An isoleucine on a β-strand near the N-terminus marks this site on an ATP-dependent endonuclease from Enterobacterales. The starting design, an 83-residue minibinder, crowds around it, threading its own strand between two of the target's and laying a helix against the neighbouring hydrophobic surface.

Target sequence: MYGVHIIAIGGTSFRRYLELARLLENRVAALRDNDGNYQQNCDERYADVLCSRSRVFADHDNSRSTFEICLYQDNADLCDALFRGTRRTLTVQDYMLANKAEAAFQLLQLHAEKLTVPDYIQEALAWIRE

Starting binder: VKKRIYIVIDDDDDDDDDDSRLFFLLMIILLLAPLFPEEEIDEEDLEFLLREVEKQASSPKGRRAVRLLRPAVRRIFRRRRRQ

This is the structural model for those sequences.
Amino acid sequence: MYGVHIIAIGGTSFRRYLELARLLENRVAALRDNDGNYQQNCDERYADVLCSRSRVFADHDNSRSTFEICLYQDNADLCDALFRGTRRTLTVQDYMLANKAEAAFQLLQLHAEKLTVPDYIQEALAWIRE
Amino acid sequence: VKKRIYIVIDDDDDDDDDDSRLFFLLMIILLLAPLFPEEEIDEEDLEFLLREVEKQASSPKGRRAVRLLRPAVRRIFRRRRRQ
């Protein structure tokens, strides 16, 4: 069995996993939102704990501040087609942000084969295999 | 020594939405298929990863949603591996 682990954790524990990679022989790809400031939140924040076995991945475009925004922008035609008729006053993107779990569920269930995965996630998965 | 690979996502600490990031984890699992052949991640490993996602649910609604999606994720994972 390959020792691959996939974990959703809080922000303070994020730093701890990066520190453990430095102390142990773990390889860690850490994925996060840029929250509107890639340089501060993703590049600089962890510089003191990173090593050759750990790396932070996030979208570099500050206007693509969250996973949900990246997903919508990379799949706008699919999302528009799926959700245009189910909302009342919100744009499709705002509907998806207000209904994150439901929107993601429908996208995965109905269109998973057609989804374009945001580049920063693909980069992380390629890097963990090196 | 067994190679240990961690893919860690930041579960947004200011978001009170119940378990929306679990679907992010499921999407990551689907991307593993073309990168890791069956010799590296077999069917038992896939089931382990799916259970790991389910365990991280913070609510019964999120746990049920992951369970409902598991068959579709398995089907798509197998298809992506063949490509």

All structures and outcomes here are computed, and none has been confirmed by experiment. Each trial mutates the best binder so far, the incumbent.

The first trial is L69M, in the binder's third helix, where leucine rests on the target's Phe105, Leu108 and Gln109. The binder ends up with about the same predicted binding, and the incumbent stays. Methionine keeps the latter two contacts and loses Phe105, suggesting some tolerance for a similar hydrophobic side chain.

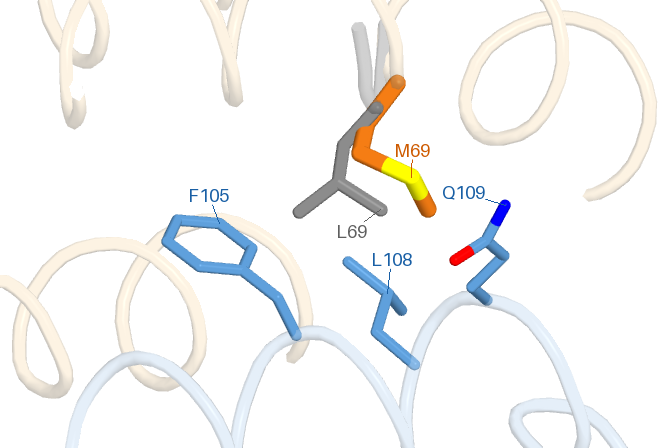
L69M beside target Phe105, Leu108 and Gln109, with the old side chain gray, the new one orange and target residues blue. Each close-up shows one of several predicted models, with close polar atoms joined by dashes; a bond that most other predictions lack is treated as absent in the text.

Next come Y6T and L31F. The binder's strand residue Tyr6 touches target His5, Ile7, Tyr17, Asn26 and Val28, while its first-helix Leu31 touches Val117 and Leu125. The pair renders the binder more potent in prediction and is carried forward. Threonine keeps the Tyr17 contact and a backbone bond to Ala29, and phenylalanine meets Val117 and Ile121. Threonine's preference for strands or the ring's fit among aliphatic side chains could be responsible.

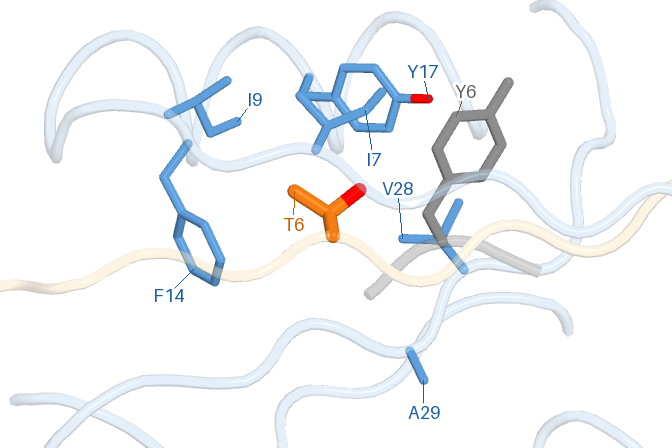
Y6T near target Ile7, Tyr17, Val28 and Ala29.

K3R, F24L and L49E go in together. On the target, the strand lysine touches Tyr2 and bonds to the Gly3 and Glu130 backbone, the first-helix phenylalanine contacts Phe67 and Ile121, and the second-helix leucine covers Val4, His5 and Ile6. Benchmarked against the incumbent, the variant ranks far lower for predicted binding. No reliable pose emerges. A charge against Val4 and Ile6, or the missing ring, may be costly.

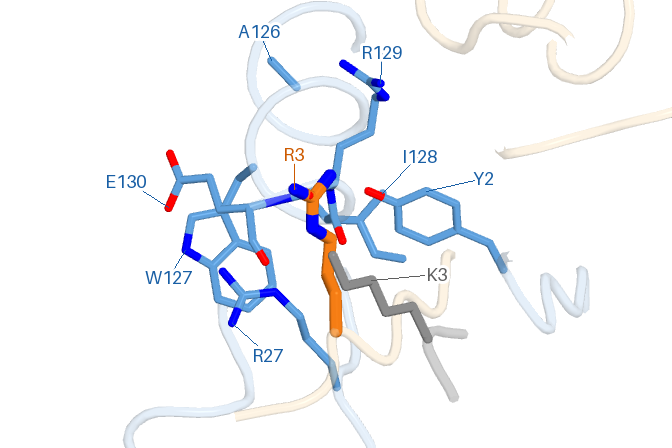
K3R, overlaid on the earlier pose, near target Tyr2, Arg27 and Glu130.

I5M and I28E replace a strand isoleucine touching target Val4 and Ile128 and a first-helix isoleucine touching target Ile6. If both are introduced, binding is expected to weaken sharply. The model cannot place this variant with confidence. Burying glutamate beside Ile6 is a plausible cause, though methionine also removes the β-branching that suits a strand.

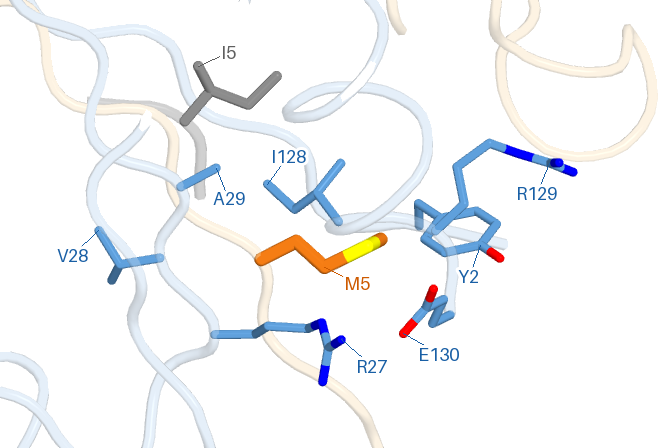
I5M, overlaid on the earlier pose, near target Tyr2, Arg27 and Ile128.

K3R returns with S20V, in the first helix. The lysine lies along target Tyr2 and Gly3, the serine against Lys100 and Ala101. With these in place, the target is predicted to be engaged less well than by the incumbent. Arginine leaves Tyr2 and Gly3 and bonds to the Arg129 and Glu130 backbone, while valine touches Glu68 and Lys100. The binder's Met27 loses target Ala104 and Leu108, so the helix may sit less snugly.

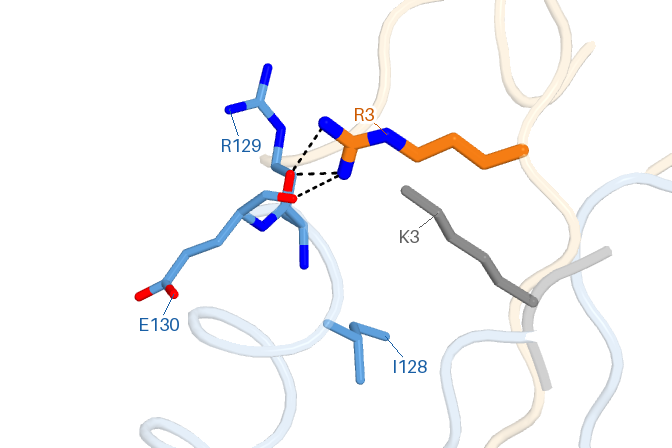
K3R near target Ile128, Arg129 and Glu130.

The next trial combines L32A, E39N and L69M. The binder's first-helix Leu32 grazes target Val4 and Leu125, its loop Glu39 brushes Met1, and its Leu69 rests on Phe105, Leu108 and Gln109. The binder ends up binding far worse in the model. Alanine contacts Leu125, and the other two retain their partners, so these contacts explain little. L69M alone was neutral on the starting design, which casts suspicion on its companions.

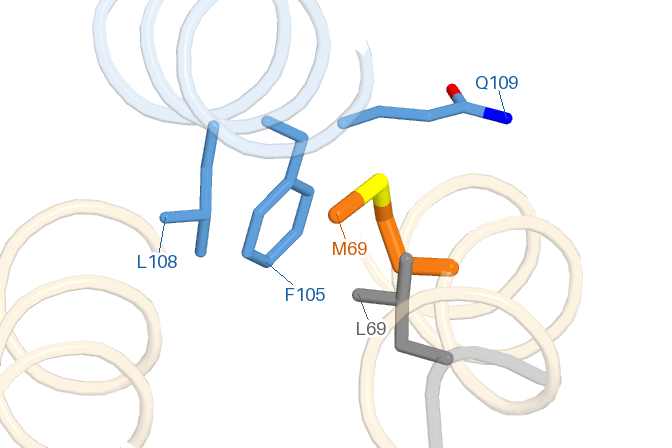
L69M beside target Phe105, Leu108 and Gln109.

L30M and Q56V follow. The first-helix leucine only skims target Leu108 and Ala112, while the second-helix glutamine touches target Ile7 and hydrogen-bonds to the backbone of Ile6 and Ala8. The pair renders the binder much less potent by prediction. Methionine settles onto Leu108 and Ala112, but valine merely brushes Ala8. Its side chain cannot hydrogen-bond, which probably leaves the target's backbone unsatisfied.

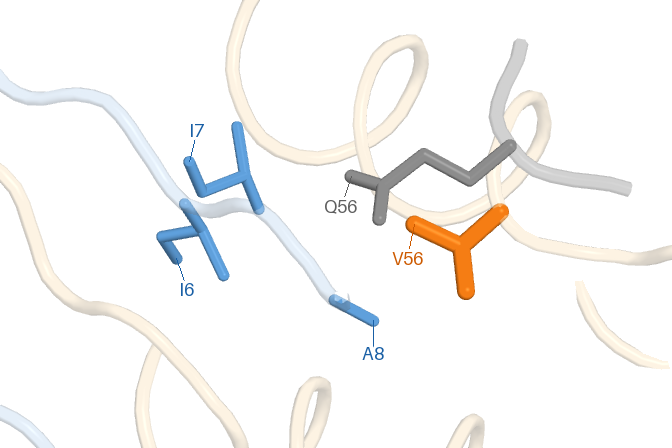
Q56V beside target Ile6, Ile7 and Ala8.

L50A shortens a second-helix leucine that makes no consistent contact with the target. Against the incumbent, the variant ranks far lower for computed binding. It has no dependable pose. Interface contacts cannot explain this, and the leucine may instead support the binder's own fold.

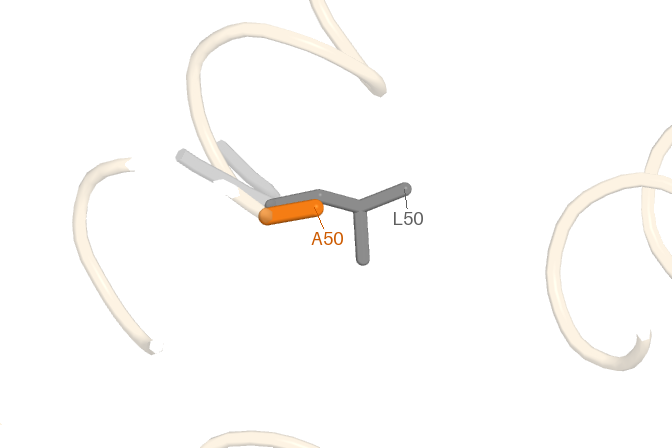
L50A, with no target residue near enough to draw.

V8L, L25Y and L32K come next. The strand valine touches target Ile9 and Phe14. In the first helix, the binder's Leu25 lies on target Ile6, Ile7 and Ala8, and its Leu32 grazes Val4 and Leu125. If all three are introduced, predicted binding falls steeply. No convincing complex forms. Extra bulk against the target's strand and a charge in hydrophobic surroundings are both possible causes.

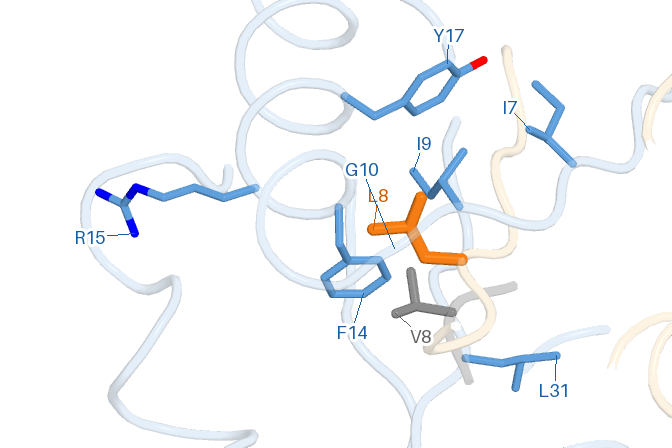
V8L, overlaid on the earlier pose, near target Ile9, Phe14 and Tyr17.

K3R, L25W and E39A alter the lysine by target Tyr2 and Gly3, the leucine on Ile6, Ile7 and Ala8, and the glutamate brushing Met1. With them in place, modelled engagement is far worse than the incumbent's. Arginine hydrogen-bonds to Tyr2, alanine has no lasting contact, and tryptophan keeps leucine's partners. The binder's Gln56 loses its bond to target Ile6, perhaps displaced by the large ring.

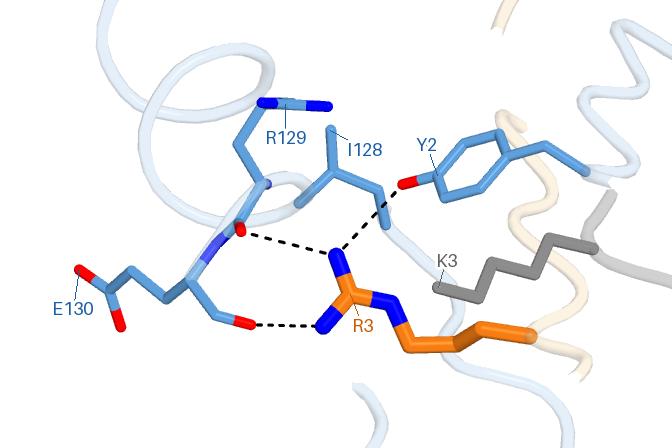
K3R near target Tyr2, Arg129 and Glu130.

I5V, D17E and R79Q span the binder. The strand isoleucine touches target Val4 and Ile128, the loop aspartate touches Ala101, and the third-helix arginine forms a salt bridge with Glu113. The binder ends up with better predicted binding and becomes the incumbent. Valine keeps both contacts and adds a backbone bond to Gly3, whereas glutamate drifts free and glutamine scarcely reaches Glu113. Better strand pairing may explain the gain, though no mutation is isolated.

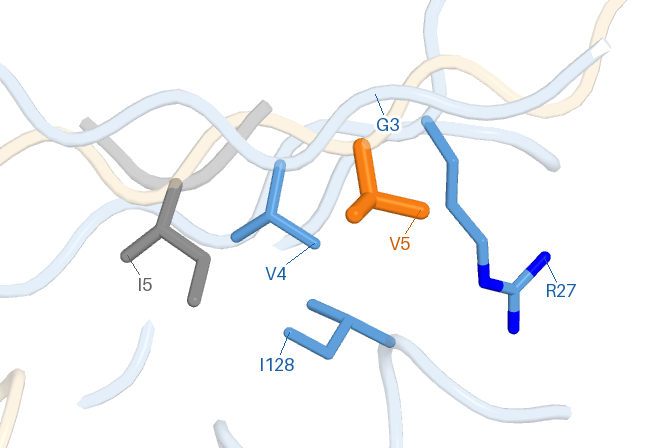
I5V near target Gly3, Val4 and Ile128.

D10M changes a strand aspartate that lies against target Phe14 and Arg32 and pairs with the Leu31 backbone. It renders the binder more potent in the model and is kept. Methionine preserves all of this and also reaches Gly11. An uncharged, flexible side chain likely suits the Phe14 ring better than a carboxylate does, even with Arg32 nearby.

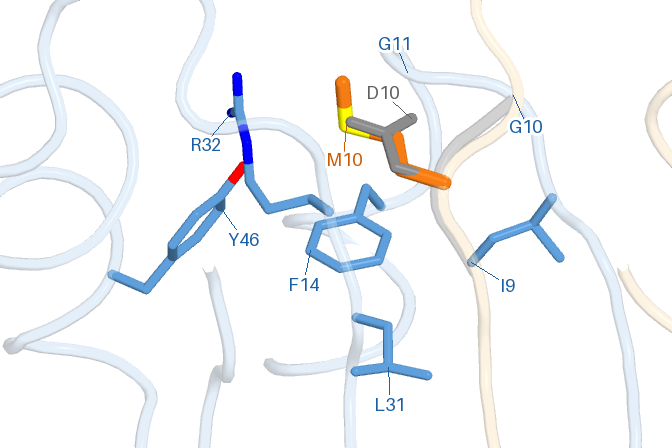
D10M near target Gly11, Phe14, Leu31 and Arg32.

Then come V5I, I9T and I76R. The strand valine touches target Tyr2, Val4 and Ile128, the strand isoleucine Ala8 and Leu31, and the third-helix isoleucine Ala112 and Glu113. Benchmarked against the incumbent, the variant ranks lower for predicted binding. The restored isoleucine adds Arg27 and the arginine forms a salt bridge with Glu113, but threonine loses Ala8. Weaker hydrophobic packing along the strand may outweigh these additions.

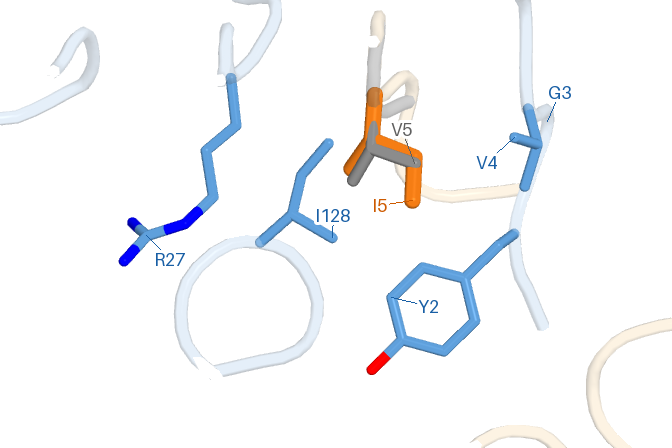
V5I near target Tyr2, Val4, Arg27 and Ile128.

P34R replaces a first-helix proline with no regular target contact. If it is introduced, binding is expected to weaken. Arginine bonds to the target's Leu115 backbone, but the binder's Val5 and Ile7 lose target Val4 and Leu125, respectively. Proline may help shape the end of the helix and so position its neighbours.

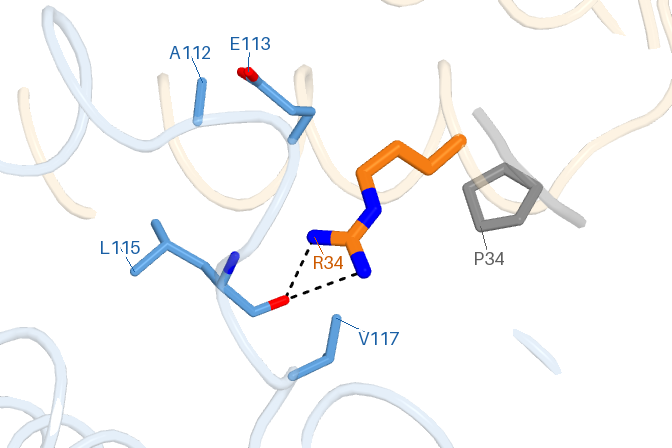
P34R near target Glu113, Leu115 and Val117.

L25W is now tried alone, replacing the leucine on target Ile6, Ile7 and Ala8. With it in place, predicted engagement is far poorer than the incumbent's. Tryptophan touches the same residues, but the binder's Ile9 loses target Ala8 and Leu31. The space seems too tight for a ring, consistent with the earlier tyrosine and tryptophan variants.

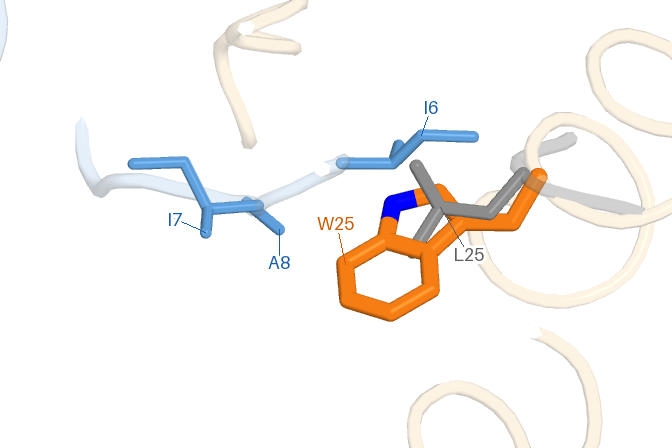
L25W against target Ile6, Ile7 and Ala8.

M10E, M27Q and Q56E make another trial. The strand methionine touches target Gly11, Phe14 and Arg32, and the first-helix methionine sits among Phe67, Leu71, Ala104, Leu107 and Leu108. The glutamine bonds to the Ile6 and Ala8 backbone. The binder ends up binding far worse in prediction. Its placement is uncertain. Each change is suspect, since two put polar groups against hydrophobic surface and the third removes a hydrogen-bond donor.

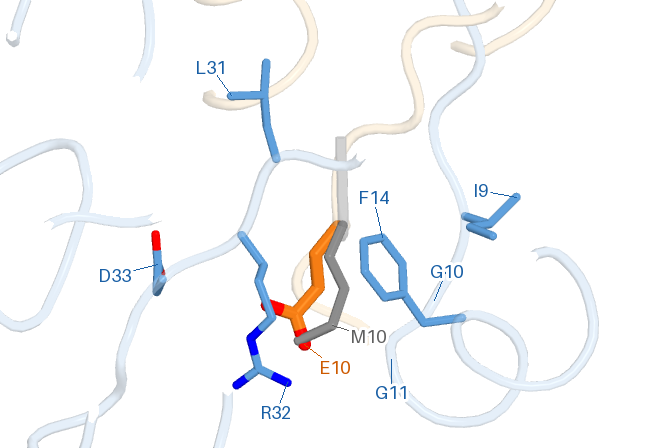
M10E, overlaid on the earlier pose, near target Gly11, Phe14 and Arg32.

The best design overall carries I5V, Y6T, D10M, D17E, L31F and R79Q, and its predicted binding is far better than the start's, with a confidently modelled interface.

Final binder: VKKRVTIVIMDDDDDDEDDSRLFFLLMIILFLAPLFPEEEIDEEDLEFLLREVEKQASSPKGRRAVRLLRPAVRRIFRQRRRQ

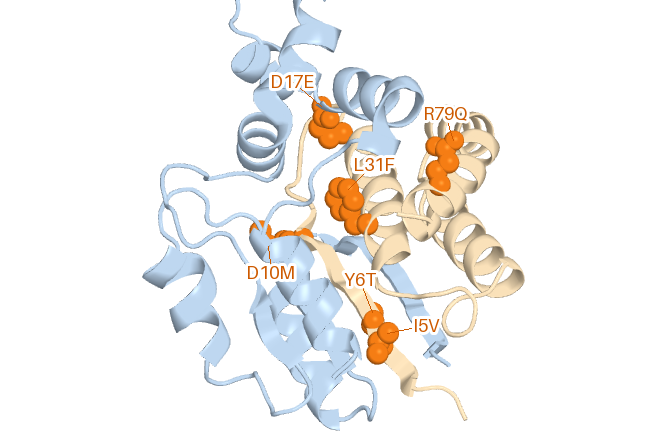
The final complex, with the target pale blue, the binder pale orange and side chains that differ from the start as orange spheres.

The predictions favor a binder strand that pairs with the target's Gly3 to Ile9 on one side and Arg27 to Leu31 on the other. Binder positions 5 to 9 suit β-branched side chains, and position 10 prefers methionine to aspartate beside target Phe14. The first helix should present hydrophobic residues: Phe24 and Met27 toward target Phe67, Phe31 toward Val117 and Ile121, and a leucine-sized residue at 25 against Ile6 to Ala8. From grouped mutations, it also appears best to keep the binder's Ile28 and Leu49 nonpolar over target Ile6, and its Gln56 as a partner for the target's backbone.

The models disfavor tryptophan at binder position 25, replacing the binder's Pro34 with arginine or its Leu50 with alanine, and probably any charge on the hydrophobic face. A salt bridge to target Glu113 appears dispensable.